# Nanobody substitutions at the interface with a DUF190 protein

The target is a DUF190 domain-containing protein from Ktedonobacterales, or possibly one domain of it. The site consists mainly of a helix bearing polar and hydrophobic side chains, with neighbouring strands, a loop and part of another helix.

Target sequence: MANQLRASSRLRGKRLRIFIGEEQKQQGRPLYQLLLEAAYRHGALVATVLRGIEGFGPQQRLATNRFSDIAENLPLIVDIVIQEQRLSSLLVELDSLVEQGMITSTPIEMLLPGGDA

Starting nanobody sequence: QVQLQESGGGLVQAGGSLRLSCTASGRTDSIVIMGWFRQAPGKEREFVATVLRRRNFTDYADSVKGRFTISRDNAKNTVYLQMNSLKPEDTAVYYCAAMLRGTYTLDDNYDYWGQGTQVTVSS

This is the structural model for those sequences.
Amino acid sequence: MANQLRASSRLRGKRLRIFIGEEQKQQGRPLYQLLLEAAYRHGALVATVLRGIEGFGPQQRLATNRFSDIAENLPLIVDIVIQEQRLSSLLVELDSLVEQGMITSTPIEMLLPGGDA
Amino acid sequence: QVQLQESGGGLVQAGGSLRLSCTASGRTDSIVIMGWFRQAPGKEREFVATVLRRRNFTDYADSVKGRFTISRDNAKNTVYLQMNSLKPEDTAVYYCAAMLRGTYTLDDNYDYWGQGTQVTVSS
Repeated sequence: MANQLRASSRLRGKRLRIFIGEEQKQQGRPLYQLLLEAAYRHGALVATVLRGIEGFGPQQRLATNRFSDIAENLPLIVDIVIQEQRLSSLLVELDSLVEQGMITSTPIEMLLPGGDA
Repeated sequence: QVQLQESGGGLVQAGGSLRLSCTASGRTDSIVIMGWFRQAPGKEREFVATVLRRRNFTDYADSVKGRFTISRDNAKNTVYLQMNSLKPEDTAVYYCAAMLRGTYTLDDNYDYWGQGTQVTVSS
């Protein structure tokens, strides 16, 4: 009975994915680091940088390491999970950091243990 | 500094429609997000909808999804809230709000607010 009533604590929010190149910088710093720091400051629940082995963005240019011993500007995805009530403040900072990059937003439910709010 | 002016509130029967407008003036080029909130008597102010100025992103409270649509006209510095299938529980003062570039708050505390416009939905 108690487990059925507390099977999960469901929080609503968004998963944001920011598609950038690993060589992108702002103010001399890697953009992916700035994005992680922004996510942390705004109280994102989880944030991860994923490195793609190949890909292309809206510019239709293939990024790959198939032709070099050193990977050059491979695609990164900065993946952020954030609650609804913190989303707008994060988006304001992301707007400044990612002026031309792709950001996708997916509604999510976060299944948290123990019914914590 | 930004000034926000709402319009379009009024009395409407349940099932009806109403369109709110909010026009921004002042430092409008610094606006990143505009949104709508509402407050019914004796209740806390609640989020209704937001839209980004520079990206195709909108977000809605669950209670209004499918019934309300937020849109923007950046040339006029105006956002709209189209409210369809109105219910008595939608009765509230509706506030326009804006967040500006460079004022990074940690919670969704908007920087500027309009004076509000009353929406009353009768049974």

All structures and changes in binding described here are computed, not measured. Residues are numbered sequentially along each chain, not by an antibody scheme. Each mutant is made from the running best, initially the starting nanobody, and compared with it. Substituted residues always belong to the binder.

## The three CDRs and the main helix

The first mutant has leucine in place of Ile33 (CDR1), with tryptophan in place of Arg53 and aspartate in place of Asn56 (CDR2). Ile33 rests against target Ser88, while the other two make no lasting contact. This is likely a far poorer binder than the running best. No reliable pose emerges, so the cause cannot be located.

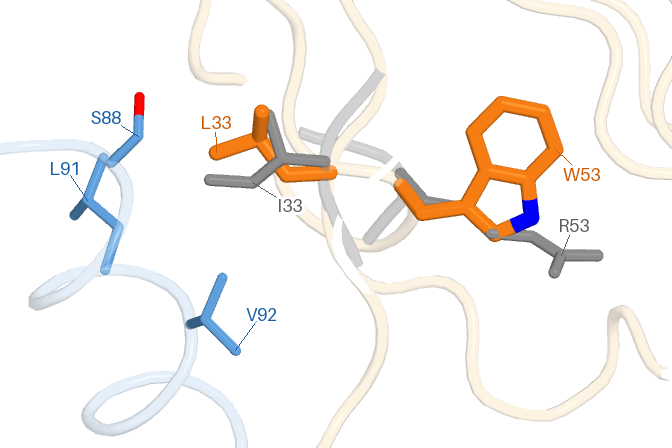
Leu33 and Trp53 near target Ser88, Leu91 and Val92, with old side chains gray, new ones orange and target residues blue. Only one of the repeated predictions is pictured each time, with dashes for its possible hydrogen bonds; the discussion ignores those that don't recur across predictions.

The next carries lysine in place of Arg54, serine in place of Asp59 and leucine in place of Asp108. Arg54 and Asp59 form salt bridges with target Asp95 and Lys14, respectively, and Asp108 in CDR3 hydrogen-bonds to target Gln85, Ser88 and Ser89. The substitutions are predicted to weaken binding greatly, leaving no dependable pose. Leucine cannot make side-chain hydrogen bonds, which may contribute.

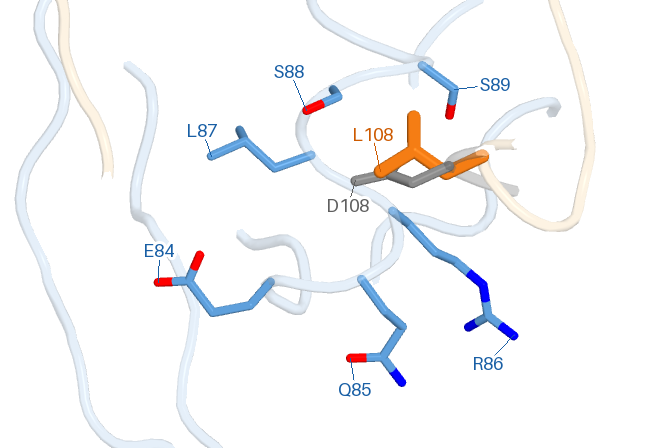
Leu108, laid onto the earlier pose, beside target residues Glu84 to Ser89.

Leucine in place of Arg55 is paired with glutamine in place of Arg101. Arg55 bonds to the target backbone at Val98 and Gly101 and touches target Ile103, while Arg101 pairs with target Asp95. This variant is expected to bind much less tightly than the running best. Its placement is uncertain, but losing two positive charges near an acidic residue is a plausible cost.

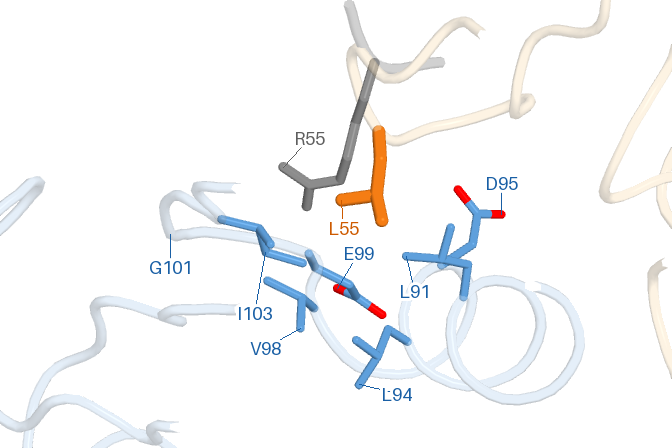
Leu55 near target Asp95, Val98, Gly101 and Ile103.

Another mutant has tyrosine in place of Phe57, which lies against target Leu87, Leu91 and Ser105, and valine in place of Leu100, which grazes target Val92. It is likely on par with the running best and is not retained. Tyr57 keeps the contacts with Leu91 and Ser105 but not Leu87, and Val100 remains peripheral. The preserved ring probably does much the same job.

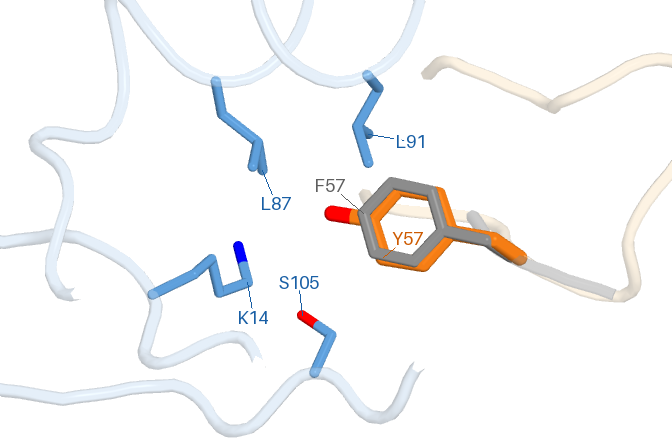
Tyr57 with target Lys14, Leu87, Leu91 and Ser105.

Methionine in place of Ile33 changes only the residue facing target Ser88. The substitution weakens predicted binding. No pose is well enough defined to explain why.

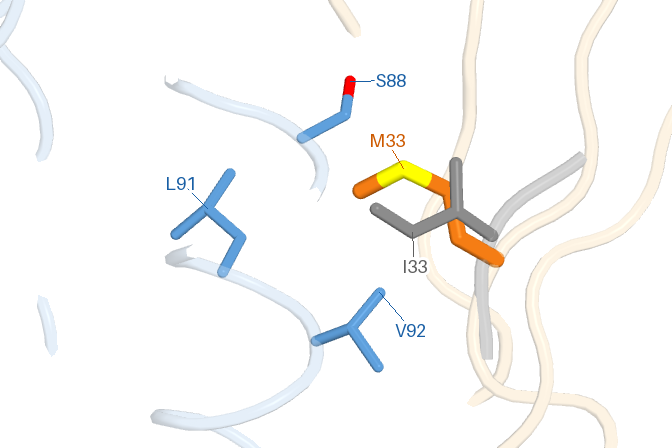
Met33 near target Ser88, Leu91 and Val92.

## CDR2 and CDR3 around the start of the helix

Histidine in place of Phe57 and valine in place of Asp108 alter the ring against target Leu87 and Leu91 and the bonds to target Ser88 and Ser89. The variant is predicted to bind far less tightly than the running best and has no reliable pose. Either a more polar ring among leucines or a nonpolar group at a hydrogen-bonding site could be responsible.

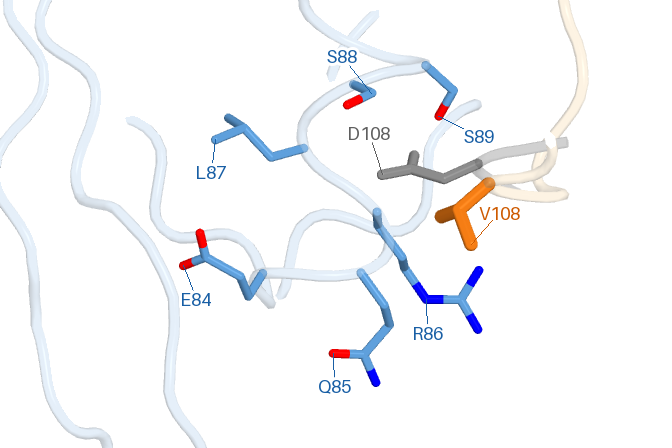
Val108 beside target residues Glu84 to Ser89.

Asparagine in place of Asp108 removes the charge from the side chain at target Gln85, Ser88 and Ser89. This is likely a better binder, and it becomes the running best. Asn108 bonds to the target backbone at Glu84, Gln85, Leu87, Ser88 and Ser89, and binder Leu106 now reaches target His42. An amide can donate hydrogen bonds as well as accept them, which may suit the exposed backbone where the helix begins.

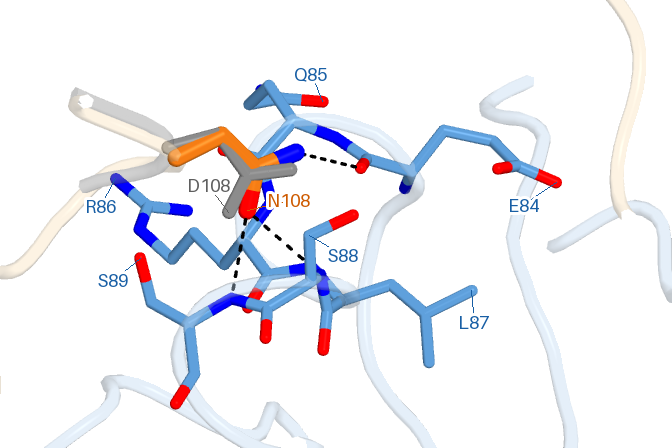
Asn108 beside target residues Glu84 to Ser89.

Tyrosine in place of Met99 changes a CDR3 side chain lying over target Ser88, Ser89 and Val92. The substitution is expected to weaken binding. Tyr99 touches the same residues, but binder Tyr104, Thr105 and Leu106 lose their respective links to target Ser96, Ser89 and His42. Despite new contacts elsewhere, the rigid ring seems to disturb the loop.

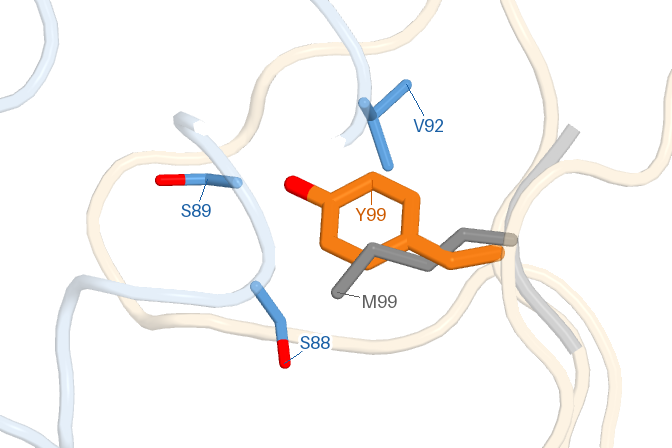
Tyr99 over target Ser88, Ser89 and Val92.

Tryptophan in place of Phe57 enlarges the ring on target Leu87, Leu91 and Ser105. This variant is predicted to bind about as tightly as the running best, which stays unchanged. Trp57 keeps both leucine contacts but not the serine, and binder Tyr104 loses target Val92 and Ser96. The extra bulk appears tolerated without benefit.

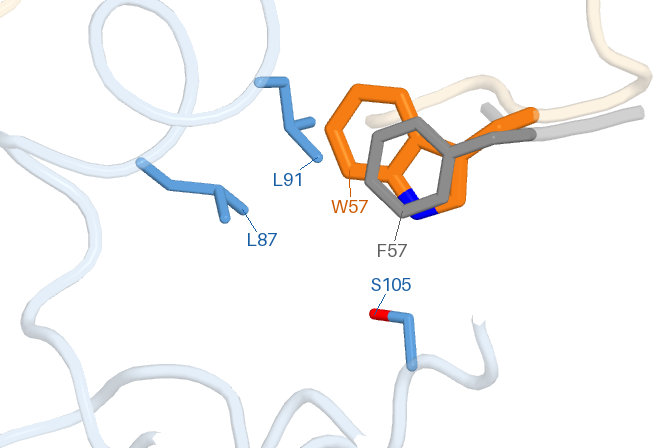
Trp57 with target Leu87, Leu91 and Ser105.

## Contacts along the helix and adjoining strands

One mutant combines leucine in place of Phe57, asparagine in place of Asp59 and glutamate in place of Tyr110. The original residues meet the target's two leucines, its Lys14 and its Ser88, respectively. It is likely a much poorer binder than the running best, and its pose is unresolved. Two rings and a salt bridge are removed together, so their costs cannot be separated.

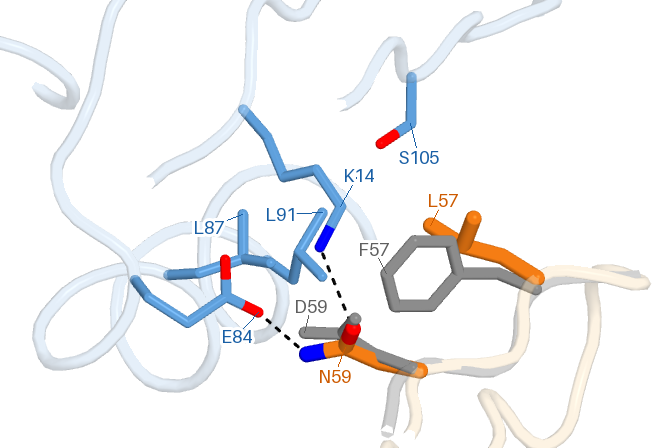
Leu57 and Asn59 near target Lys14, Glu84, Leu87 and Leu91.

Tyrosine in place of Leu52 accompanies lysine in place of Arg101 and serine in place of Thr105. Leu52 touches target Leu91, Arg101 pairs with target Asp95, and the Thr105 backbone bonds to target Ser89. Together they sharply weaken predicted binding. Crowding by tyrosine is conceivable, but no trustworthy pose is available to show it.

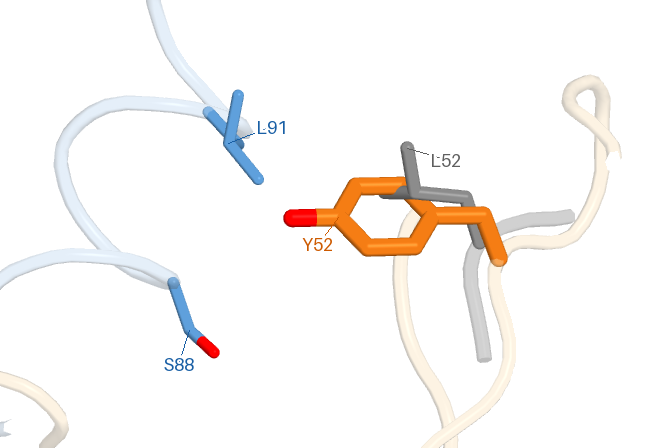
Tyr52 near target Ser88 and Leu91.

Serine in place of Asp59 removes a charge that pairs with target Lys14 but also sits close to target Glu84. The variant is expected to bind less tightly than the running best. Ser59 hydrogen-bonds to both residues, which suggests that the salt bridge is worth more than relief from the nearby like charge.

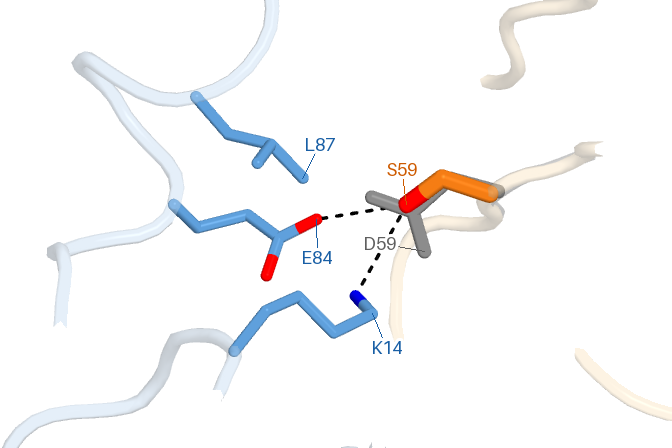
Ser59 with target Lys14, Glu84 and Leu87.

A CDR3 mutant has arginine in place of Tyr104, glutamate in place of Asp107 and asparagine in place of Tyr110. Tyr104 contacts target Val92, Glu93 and Ser96, Asp107 pairs with target Arg86, and Tyr110 bonds to target Ser88. This is likely a poorer binder than the running best. The pose shifts, Arg104 only brushes target Arg41, and the other two make no lasting contact. Binder Asn108 also loses backbone partners, suggesting that the loop as a whole sits less well.

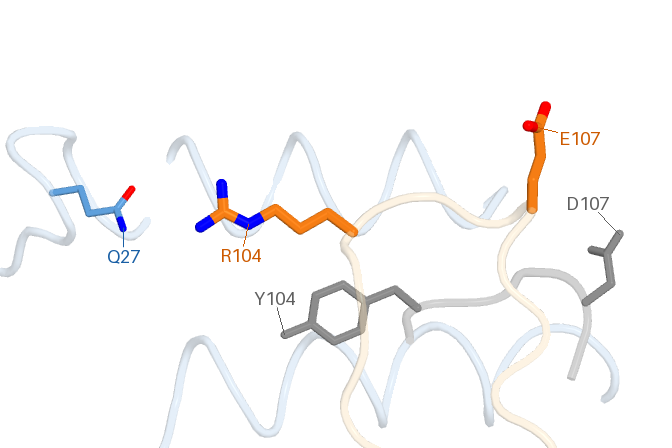
Arg104 and Glu107 with target Gln27, the old binder laid onto the new pose.

Alanine in place of Phe57 and leucine in place of Thr105 change the ring against the target leucines and the residue whose backbone bonds to target Ser89. Predicted binding weakens greatly, with no credible pose. Alanine would leave the hydrophobic patch largely uncovered, although Leu105 may share the blame.

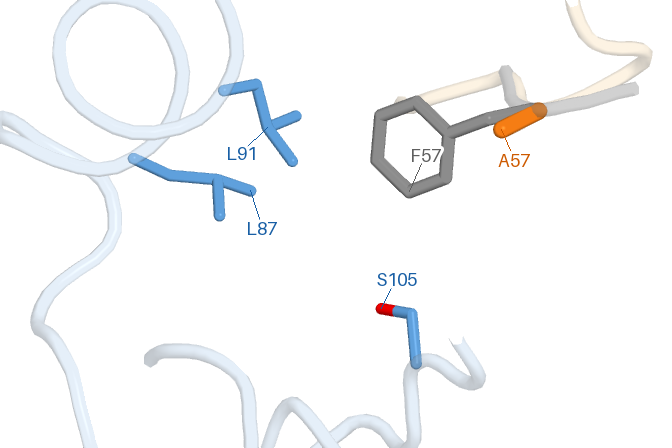
Ala57, laid onto the earlier pose, with target Leu87, Leu91 and Ser105.

## The helix face around target Ser88 and Val92

Serine in place of Thr105 is paired with phenylalanine in place of Tyr110. Thr105 bonds through its backbone to target Ser89, and Tyr110 both touches and hydrogen-bonds to target Ser88. The variant is predicted to bind more tightly and becomes the running best. Ser105 keeps the backbone bond, Phe110 keeps the packing, and framework Asp62 adds close contact with target Arg12. The tyrosine hydroxyl seems dispensable, but neither substitution can be credited alone.

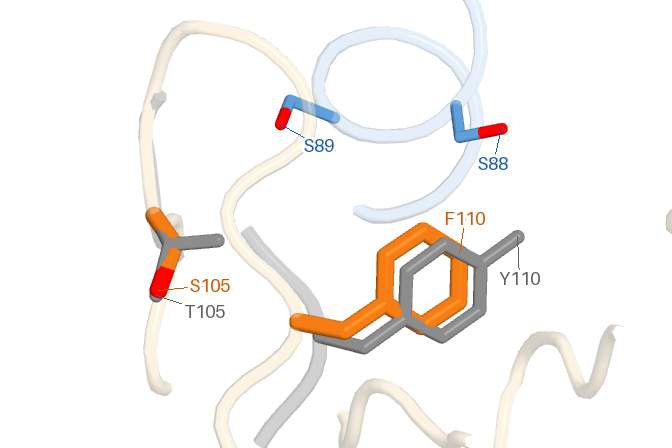
Binder Ser105 and Phe110 with target Ser88 and Ser89.

Leucine in place of Ile33, now alone, moves the branch point of the side chain touching target Ser88. This is likely a far poorer binder than the running best. Leu33 additionally reaches target Val92, and binder Arg55 gains a salt bridge with target Asp95. However, binder Leu52 loses target Leu91, and Phe57 loses target Lys14 and Leu87. In this background, leucine may unsettle CDR2 packing.

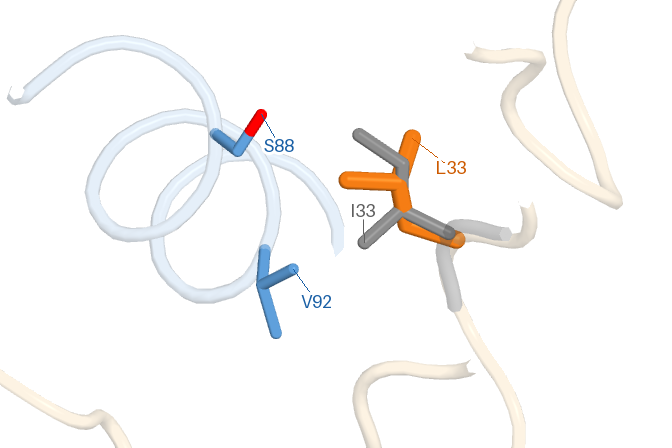
Leu33 with target Ser88 and Val92.

Leucine in place of Ile33 then appears with methionine in place of Arg53 and threonine in place of Tyr104. Ile33 touches target Ser88, Arg53 has no stable partner, and Tyr104 meets target Val92, Glu93 and Ser96. The combination strengthens predicted binding, and all three substitutions pass into the running best.

Leu33 again spans target Ser88 and Val92, while Met53 and Thr104 make no lasting contact. Binder Phe57 loses the same partners as before, and Asp62 loses its packing on target Arg12. This time, though, binder Leu52 keeps target Leu91 and adds Asp95, and binder Arg54 reaches target Glu99. One or both accompanying substitutions apparently reverse the cost of Leu33, perhaps by letting the loops settle differently.

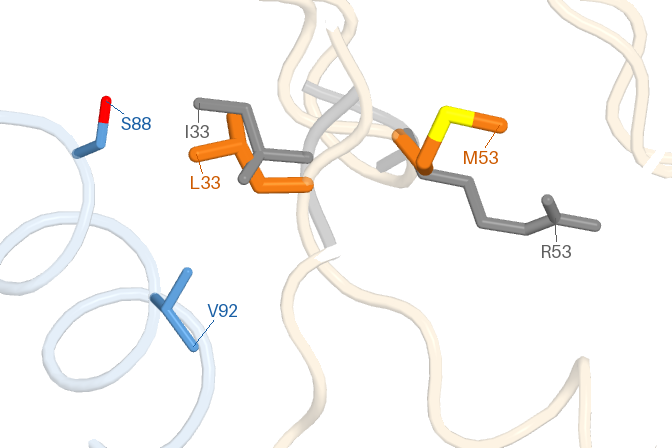
Leu33 and Met53 with target Ser88 and Val92.

A further mutant has glycine in place of Leu52, phenylalanine in place of Arg54 and serine in place of Leu106. Leu52 touches target Leu91 and Asp95, Arg54 engages target Asp95 and Glu99, and Leu106 meets target His42. It is expected to bind far less tightly than the running best. In a different pose, Gly52 makes only glancing contact, Phe54 lies against both acidic residues without a salt bridge, and Ser106 touches target Arg41. Lost packing and lost charge pairing probably both contribute.

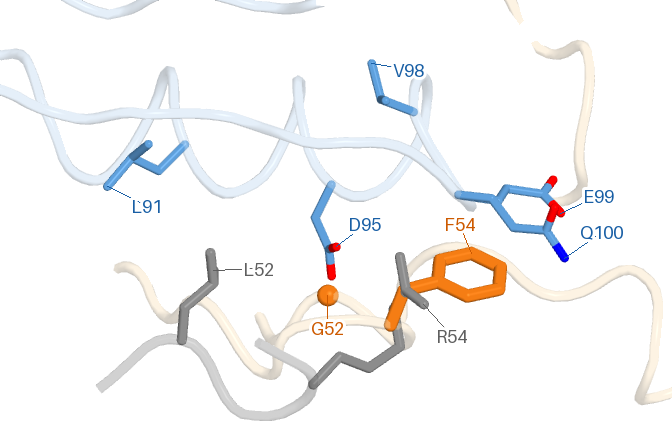
Phe54 and Gly52 near target Leu91, Asp95 and Glu99.

## What the target wants from a binder

The best design overall carries Leu33, Met53, Thr104, Ser105, Asn108 and Phe110. It is predicted to bind far better than the starting nanobody, with a confidently modelled interface.

Final sequence: QVQLQESGGGLVQAGGSLRLSCTASGRTDSIVLMGWFRQAPGKEREFVATVLMRRNFTDYADSVKGRFTISRDNAKNTVYLQMNSLKPEDTAVYYCAAMLRGTTSLDNNFDYWGQGTQVTVSS

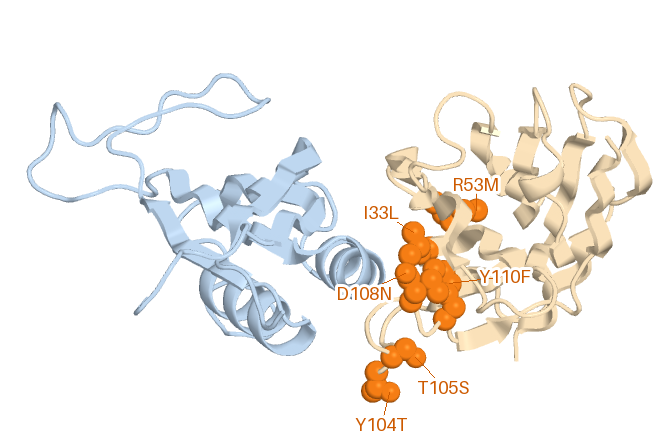
The final complex, with the target pale blue, the binder pale orange and side chains that differ from the start as orange spheres.

The predictions favor nonpolar cover over target Ser88, Leu91 and Val92, supplied by binder Val32, Leu33, Leu52, Phe57, Met99 and Phe110. Position 57 accepts phenylalanine, tyrosine or tryptophan, whereas smaller residues appear only in mutants with much weaker predicted binding.

Around this core, the favored design matches charges. Binder Arg54 and Arg55 pair with target Asp95 and bond to the following loop, while binder Asp59, Asp62 and Asp107 pair with target Lys14, Arg12 and Arg86, respectively. Of these residues, only Asp59 is changed alone, with a predicted loss. At binder position 108, asparagine is favored over aspartate, although in the final model it keeps only a hydrogen bond to target Ser88.

The predictions argue against tyrosine at binder position 99, serine at 59 and, less certainly, nonpolar residues at 108. They also discourage replacing Ile33 in isolation, since leucine there is favored only in the company of Met53 and Thr104.